A minibinder against a cupin barrel protein

Our target is a Cupin 2 conserved barrel domain protein from Paraburkholderia atlantica. The site we are looking at combines several strands with their neighboring loops, and mixes charged side chains with hydrophobic ones.

Here is the target sequence: MSNLTHDARATVIKVRPEREMATMQRLPYFVGISARTAGTTSLSMYMVVVPPGGHAEPHYHADYETAIYMLEGRIETRYGPGLRESVITGPGDFLFIPPGVPHQPFNLDANAAARAIVARNQANEHERVVPYDPSVDA

We start from this helical minibinder of 70 residues: SEETLKLAKKFIEYLEKKGTKASLAYAKIVSRHYDMIKEKPTQNRIDNFYEVKDFIIEKMNLDDFLKMVN

Structure prediction before any mutation:
């Protein structure tokens, strides 16, 4: 139980990320809203950068929903069993990925980064991914 | 649709003939969309091809390809 639902002194919090966070297996990202930065109990929101010609590894999220809003660039997201389907999003598009759906984003632009906002119904900013091998669904 | 597959094939050949590193990378992308449509020609897959084609044409200023197929 979060004390934010019962705390009469909860306040509005602005977060401006100052530095990109990077992992060896993840795209660069900037944490915006999370349990750490804003005391959330149910959501997180960050900006992700997909480098020119870049992509993430195939994965899914067992327990949470993902909402994406494209700021800049053009991403093809392969999804579903075997990653046989895809959807293309550009600036102004929203994308929803249900829990359990494998996916892999690809930046279609070889020369420019793509940028998107990612929101999840999980407060922890540290993404929990399950690696997905598309060949198991061939 | 056969019209879409024919256009995709022409675009792949055009990109391969240009032979730059970027155009060859884009040819591989278009080839995957060709294969997806050939496997199952859903409207989503057809729409994806046209969106990829338009993106590449704009990004690389390939107006001469547009003239060739119009």
């Amino acid at each position: 139980m979060s004390n934010l639902t019962h705390d009469a002194r909860a306040t509005v919090i602005k977060v401006r990320p100052e530095r990109e966070m990077a992992t060896m297996q993840r795209l660069p990202y900037f944490v915006g809203i999370s349990a750490r930065t804003a005391g959330t109990t149910s959501l997180s929101m960050y900006m992700v950068v997909v480098p020119p010609g870049g992509h993430a590894e195939p994965h899914y999220h067992a327990d949470y929903e993902t909402a994406i809003y494209m700021l800049e660039g053009r991403i093809e997201t392969r999804y579903g069993p075997g990653l046989r389907e895809s959807v293309i999003t550009g600036p102004g598009d929203f994308l929803f990925i249900p829990p359990g759906v494998p996916h892999q984003p690809f930046n279609l632009d070889a020369n420019a980064a793509a940028r998107a906002i990612v929101a999840r119904n999980q407060a922890n900013e540290h993404e929990r991914v399950v690696p997905y091998d598309p060949s198991v669904d061939a | 649709s056969e019209e879409t597959l024919k256009l995709a094939k022409k675009f792949i050949e055009y990109l391969e003939k240009k032979g730059t590193k970027a155009s060859l990378a884009y040819a591989k992308i278009v080839s995957r969309h060709y294969d997806m449509i050939k496997e199952k020609p859903t409207q989503n897959r057809i729409d994806n091809f046209y969106e990829v084609k338009d993106f590449i044409i704009e990004k690389m200023n390939l107006d001469d390809f547009l003239k060739m197929v119009n």

On the target, the strands contribute Arg74, Glu76, Arg78, Glu85, Ser86, Ile88 and Asn107, while the loops contribute Gly53, Leu83, Arg84 and the stretch from Leu108 to Asn111. The binder faces them with its second and third helices. Every substitution is made in the working design, meaning the best binder so far. All structures and outcomes here are computed, not measured.

We begin with R32W. Arg32, on the binder's second helix, rests against the target's Arg78, despite their shared positive charge. The variant is annotated as sharply lowering predicted affinity. No reliable bound arrangement emerges, so we have no contacts to explain why.

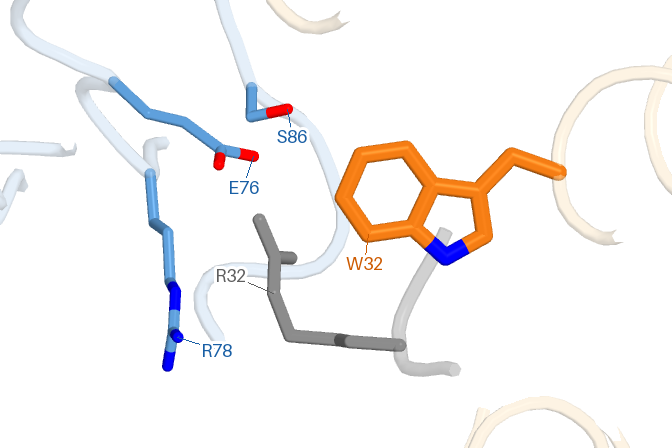
R32W laid onto the earlier design's pose, with the old side chain gray, the new one orange, and target residues Glu76, Arg78 and Ser86 blue. Dashes in these pictures mark polar contacts in a single prediction; only those that persist from model to model count as bonds in the text.

R32K puts a different positive side chain beside the target's Arg78. In simulations of the complex, this variant is predicted to bind less favorably than the working design. Lysine stays against Arg78 and adds a salt bridge to the target's Glu76, which suggests that charge alone does not replace arginine's broad, flat end.

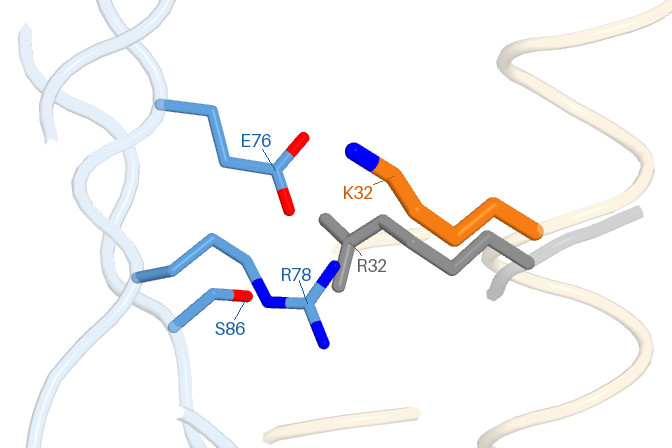
R32K near target residues Glu76, Arg78 and Ser86.

On the third helix, R45Y replaces an arginine that forms a salt bridge with the target's Glu85 and hydrogen-bonds to the backbone of Arg84. This is predicted to be a far poorer binder than the working design. It cannot be placed with confidence, possibly because tyrosine cannot supply that charge pair.

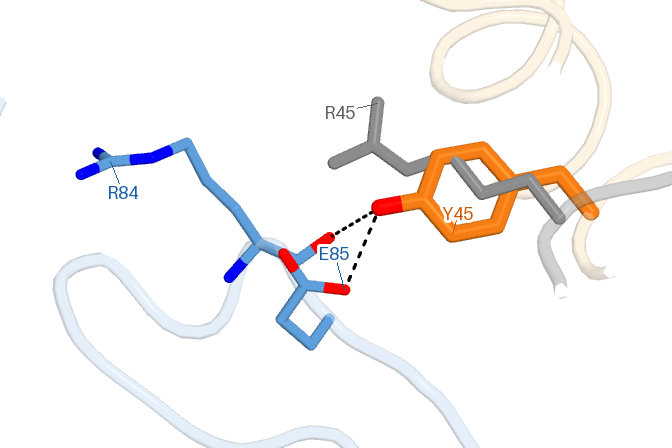
R45Y near target residues Arg84 and Glu85.

Next come A25Y and N48S together. Ala25, on the second helix, has no steady partner, while Asn48, on the third, hydrogen-bonds to the target's Ser86 and leans on Ile88. Scored against the target, the variant shows a gain in predicted affinity and becomes the working design. Tyr25 reaches the target's Gly53 and Ala110 and bonds to the backbone of Asn107, while Ser48 keeps only the bond to Ser86's backbone. Nearby, the binder's Tyr26 gains a bond to Ala110's backbone. The added contact may outweigh the losses, but we cannot credit either substitution alone.

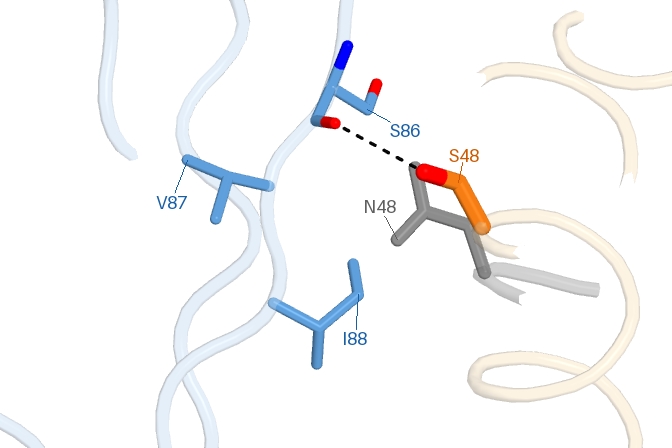
N48S near target residues Ser86, Val87 and Ile88.

We try R32W in this background, where Arg32 touches the target's Arg78, pairs with Glu76, and hydrogen-bonds to Ser86 and the backbone of Leu83. So here's the deal: it is predicted to bind worse. Tryptophan lies against Arg78, Arg84 and Ser86, but that packing apparently does not repay the lost polar bonds.

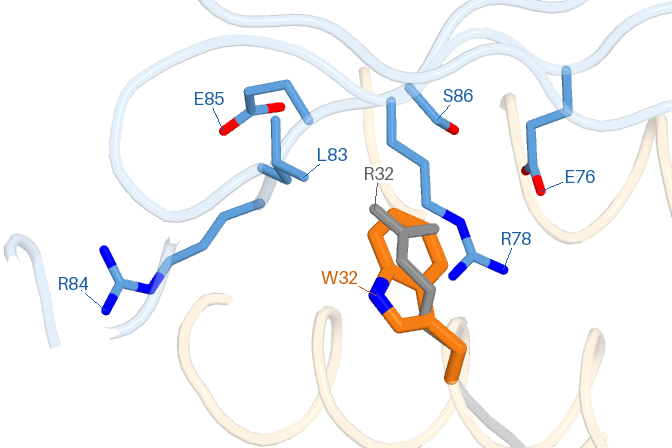
R32W among target residues Glu76, Arg78 and Leu83 through Ser86.

Now take Y25K, E39V and F55Y. Tyr25 contacts the target's Gly53, Asn107 and Ala110; Glu39, on the second helix, pairs with Arg84; and Phe55, on the third, sits against Arg74, Leu108 and Asp109. The variant is annotated as greatly lowering computed affinity. It yields no dependable complex, and we cannot say which substitution is responsible.

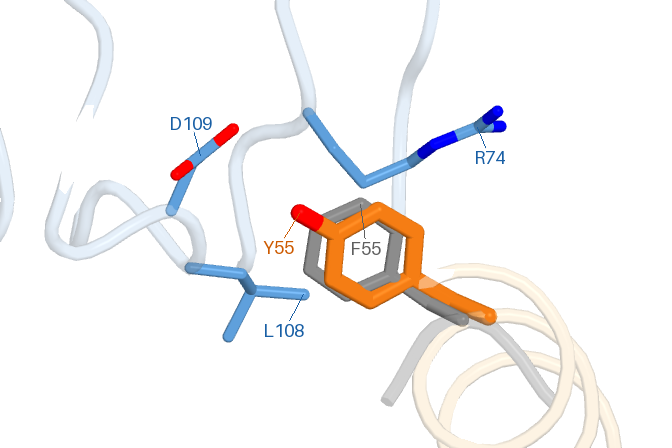
F55Y near target residues Arg74, Leu108 and Asp109.

R32Q puts a neutral amide where arginine engages the target's Glu76, Arg78, Leu83 and Ser86. In simulations, it is predicted to bind less favorably than the working design. Glutamine only hydrogen-bonds to Arg78, so relieving the charge repulsion seems not to make up for the contacts surrendered.

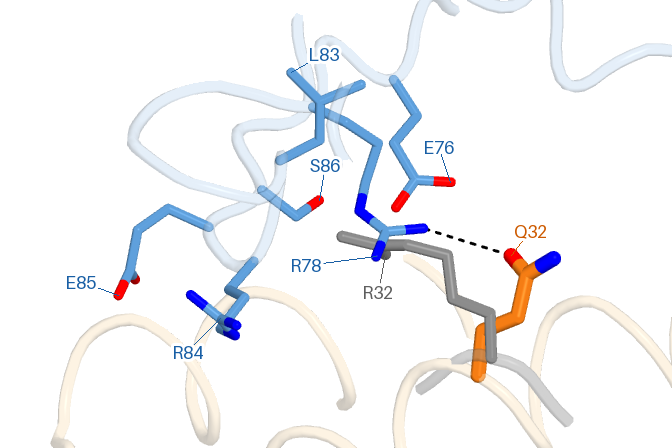
R32Q among target residues Glu76, Arg78 and Leu83 through Ser86.

N44H and R45N change neighbors on the third helix. Asn44 hydrogen-bonds to the target's Glu85 and the backbone of Ser86, and Arg45 makes its salt bridge with Glu85. The result is expected to be a much poorer binder. No trustworthy complex appears, as with the earlier replacement of Arg45, though the histidine may also contribute.

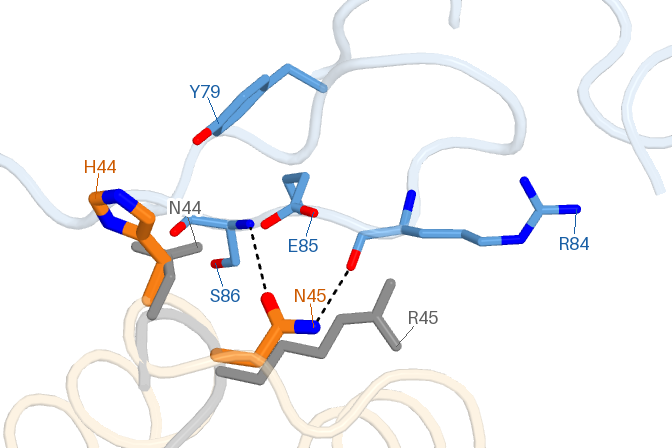
N44H and R45N near target residues Tyr79, Arg84, Glu85 and Ser86.

Farther along that helix, K59Y replaces a lysine that lies against the target's Asp109 in a salt bridge. Scored against the target, it shows a large loss in predicted affinity. Its placement is uncertain, and either the missing charge or the bulky ring could be the cause.

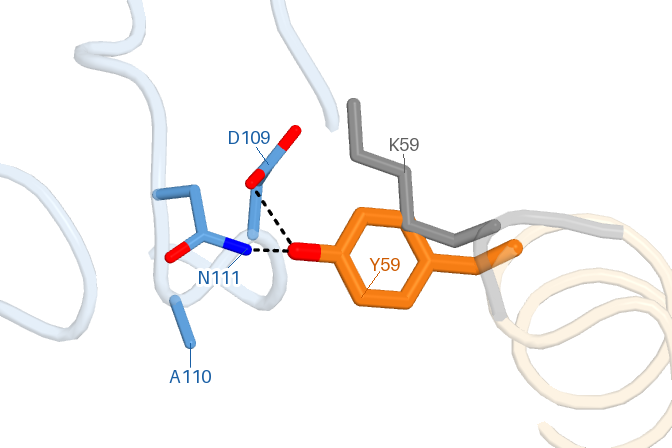
K59Y near target residues Asp109, Ala110 and Asn111.

Back on the second helix, Y26Q replaces the tyrosine bonded to the target's backbone at Ala110. Here's the deal with this one: it is predicted to bind better, and we carry it forward. Gln26 bonds to the backbone of Leu108 instead, and the binder's His33 settles against Glu76. A slimmer, flexible side chain may fit this loop more comfortably.

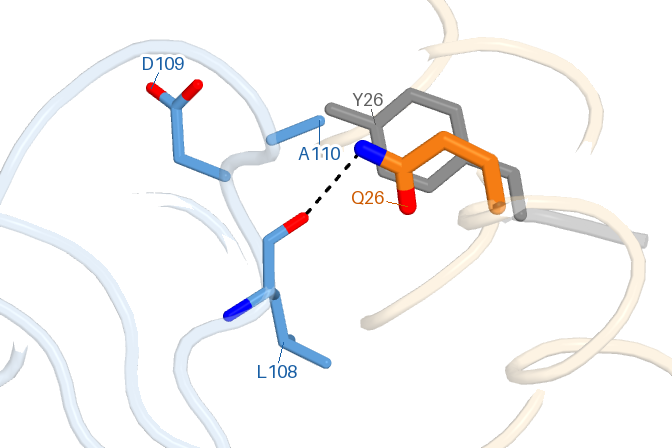
Y26Q near target residues Leu108, Asp109 and Ala110.

We try R32W on this working design, where Arg32 rests on the target's Arg78 and bonds to the backbone of Leu83. The variant is annotated as enhancing predicted affinity, so we keep it. Trp32 again covers Arg78, Arg84 and Ser86, and an aromatic ring is well suited to lying against arginines without repelling them. Why the reversal? The background differs from the previous attempt only by Y26Q, and here Arg32 lacks its bonds to Glu76 and Ser86, so replacing it may cost less.

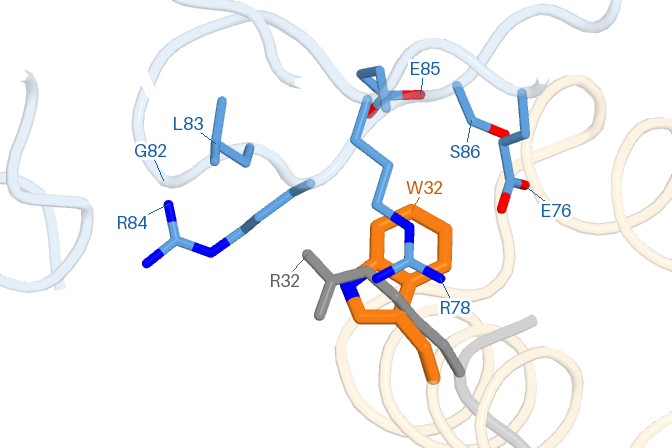
R32W among target residues Glu76, Arg78 and Gly82 through Ser86.

F55L removes the ring that sits against the target's Arg74, Leu108 and Asp109. In simulations, the variant is predicted to bind far less favorably than the working design. Leucine reaches only Arg74, and the binder's Gln26 loses its bond to Leu108. The ring probably spans strand and loop in a way that a smaller hydrophobic group cannot.

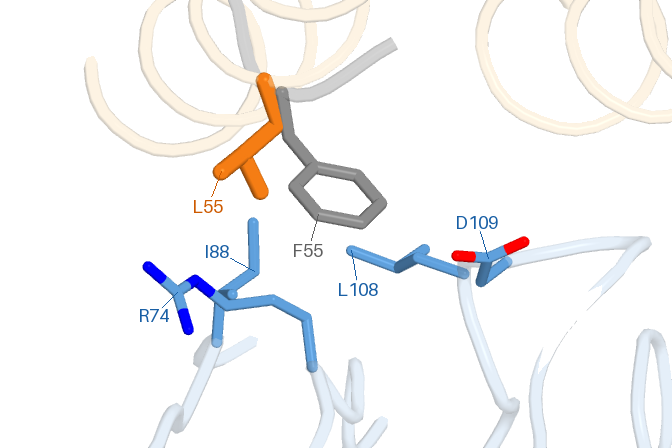
F55L near target residues Arg74, Ile88, Leu108 and Asp109.

The next design combines Y25T, M36R and S48N. Tyr25 contacts the target's Gly53, Asn107 and Ala110; Met36, on the second helix, touches Arg84; and Ser48 bonds to Ser86. Scored against the target, it gains predicted affinity and becomes the working design. Thr25 only grazes the target's Gly53, Arg36 stays against Arg84, and Asn48 holds Ser86 while regaining Ile88. Salt bridges also return between the binder's Glu39 and the target's Arg84, and between the binder's Glu51 and the target's Arg74. These gains may offset the lost tyrosine contacts, though no single substitution is isolated.

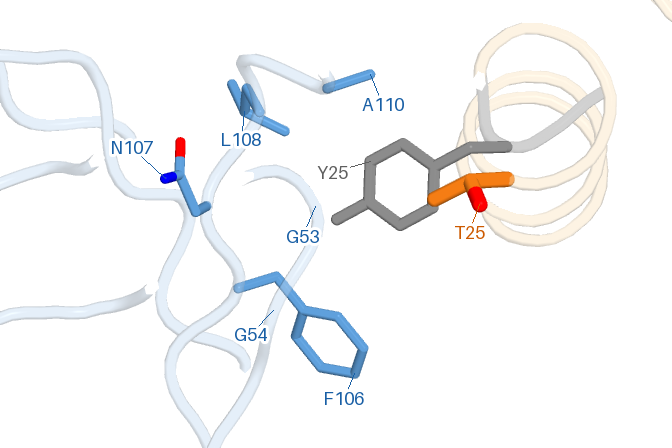
Y25T near target residues Gly53, Gly54, Phe106, Asn107, Leu108 and Ala110.

F55M offers a flexible side chain in place of the ring against the target's Arg74, Leu108 and Asp109. This is predicted to be a far poorer binder than the working design. Methionine reaches Arg74 and Leu108 but misses Asp109, and the binder's Gln26 again lets go of the loop. That points to the ring's shape mattering beyond its hydrophobicity.

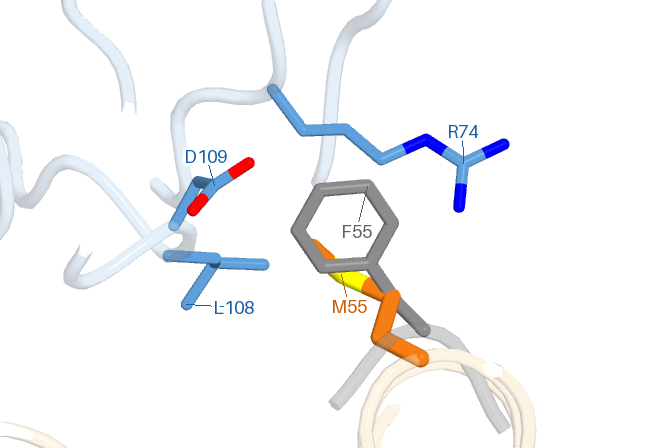
F55M near target residues Arg74, Leu108 and Asp109.

Now consider Q26Y, M60Q and D64E. Gln26 bonds to the target's Leu108 backbone and touches Ala110; Met60, on the third helix, just brushes Asn111; and Asp64, on the fourth, has no steady partner. Here's the deal: the variant is expected to bind worse. Tyr26 moves its bond to Ala110's backbone, while the other two remain peripheral. The earlier Y26Q result makes position 26 the likeliest cause.

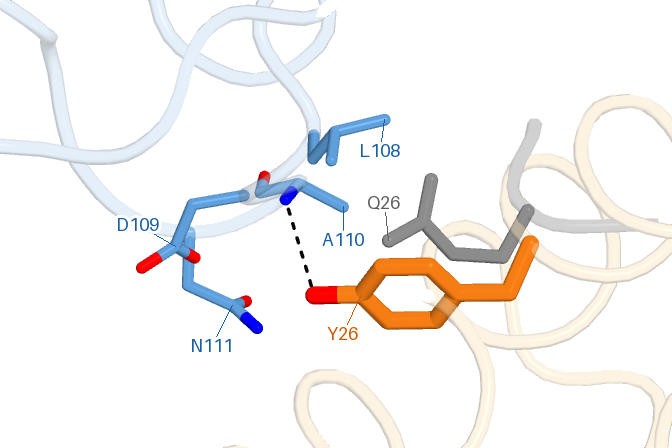
Q26Y near target residues Leu108 through Asn111.

R36L and K59Q replace the arginine resting on the target's Arg84 and the lysine paired with Asp109. The variant is annotated as lowering predicted affinity. Both new residues still touch those partners, but the salt bridge is gone and the binder's Trp32 slips off Arg84. A need for positive charge at position 59 would fit K59Y too, although R36L may share the blame.

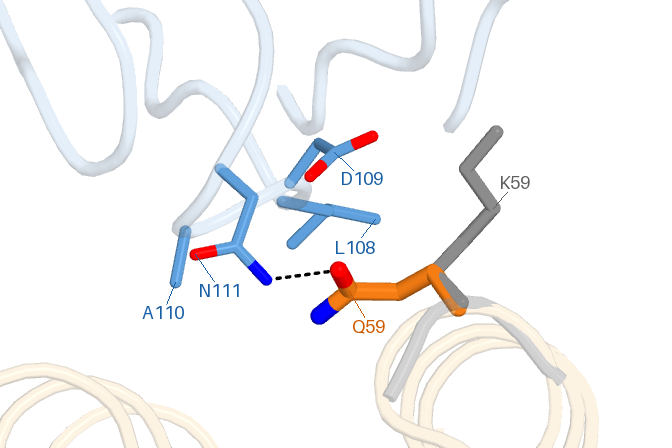
K59Q near target residues Leu108 through Asn111.

W32D puts a small acid where tryptophan covers the target's Arg78, Arg84 and Ser86. In simulations, it is predicted to bind much less favorably than the working design. Asp32 does form a salt bridge with Arg78, but the broad packing disappears, and the binder's Arg36 leaves Arg84 for Glu76 and Arg78. Matching charge appears to be a poor trade for covering this surface.

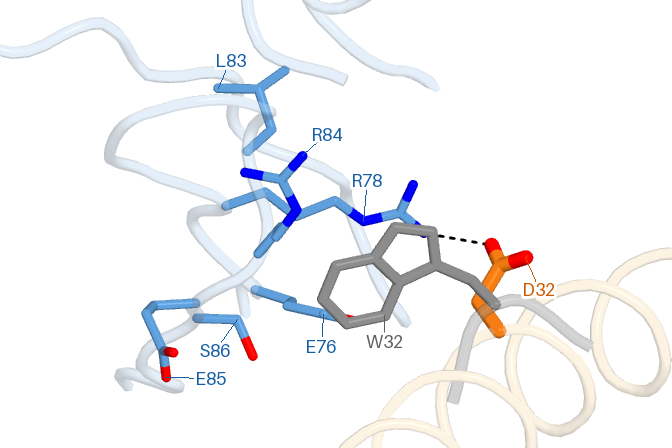
W32D among target residues Glu76, Arg78 and Leu83 through Ser86.

H33S shortens a second-helix histidine that touches and hydrogen-bonds to the target's Glu76. Scored against the target, it shows essentially no change in predicted affinity, and the working design keeps His33. Ser33 makes no lasting contact, so the histidine may be dispensable, or new contacts from the binder's Thr25 and Asn44 may compensate.

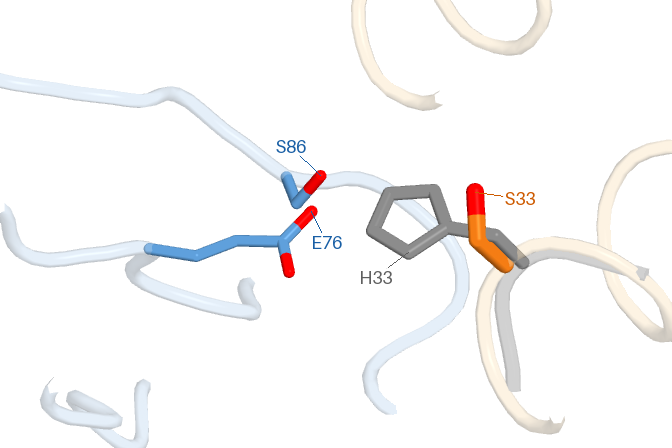
H33S near target residues Glu76 and Ser86.

The best design overall therefore carries A25T, Y26Q, R32W and M36R, with position 48 back at asparagine. It is predicted to bind far better than the starting design, with a confidently modelled interface.

Here is its sequence: SEETLKLAKKFIEYLEKKGTKASLTQAKIVSWHYDRIKEKPTQNRIDNFYEVKDFIIEKMNLDDFLKMVN

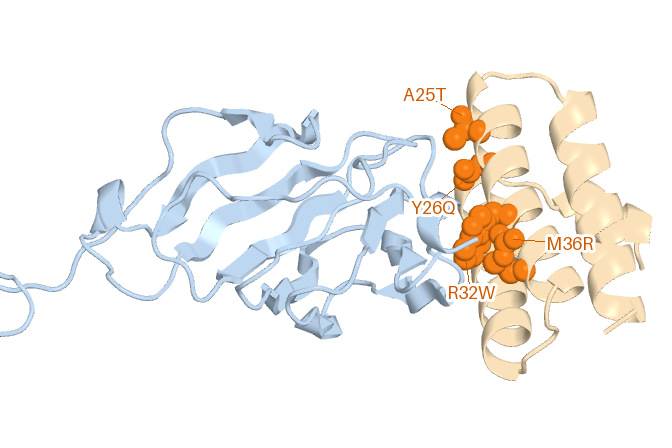
The final complex, with the target pale blue, the binder pale orange, and side chains that differ from the start as orange spheres.

So what does this target want? On the binder's third helix, the predictions favor phenylalanine at 55, spanning the target's Arg74, Leu108 and Asp109, along with positive side chains at 45 and 59 for Glu85 and Asp109. Between them, the binder's Asn48 bonds to Ser86 and its Glu51 pairs with Arg74, both resting on the target's Ile88. On the second helix, the predictions favor glutamine at 26 for the target's loop backbone and, once that is present, tryptophan at 32 across Arg78 and Arg84. The binder's Arg36 and Glu39 also meet Arg84, though neither is tested alone, and position 33 tolerates serine.

The predictions argue against replacing the ring at 55 with an aliphatic chain, removing the charges at 45 or 59, or shrinking position 32 just to gain a salt bridge. They also favor judging each substitution in its context, since the same tryptophan is predicted to weaken binding in one background and strengthen it in another.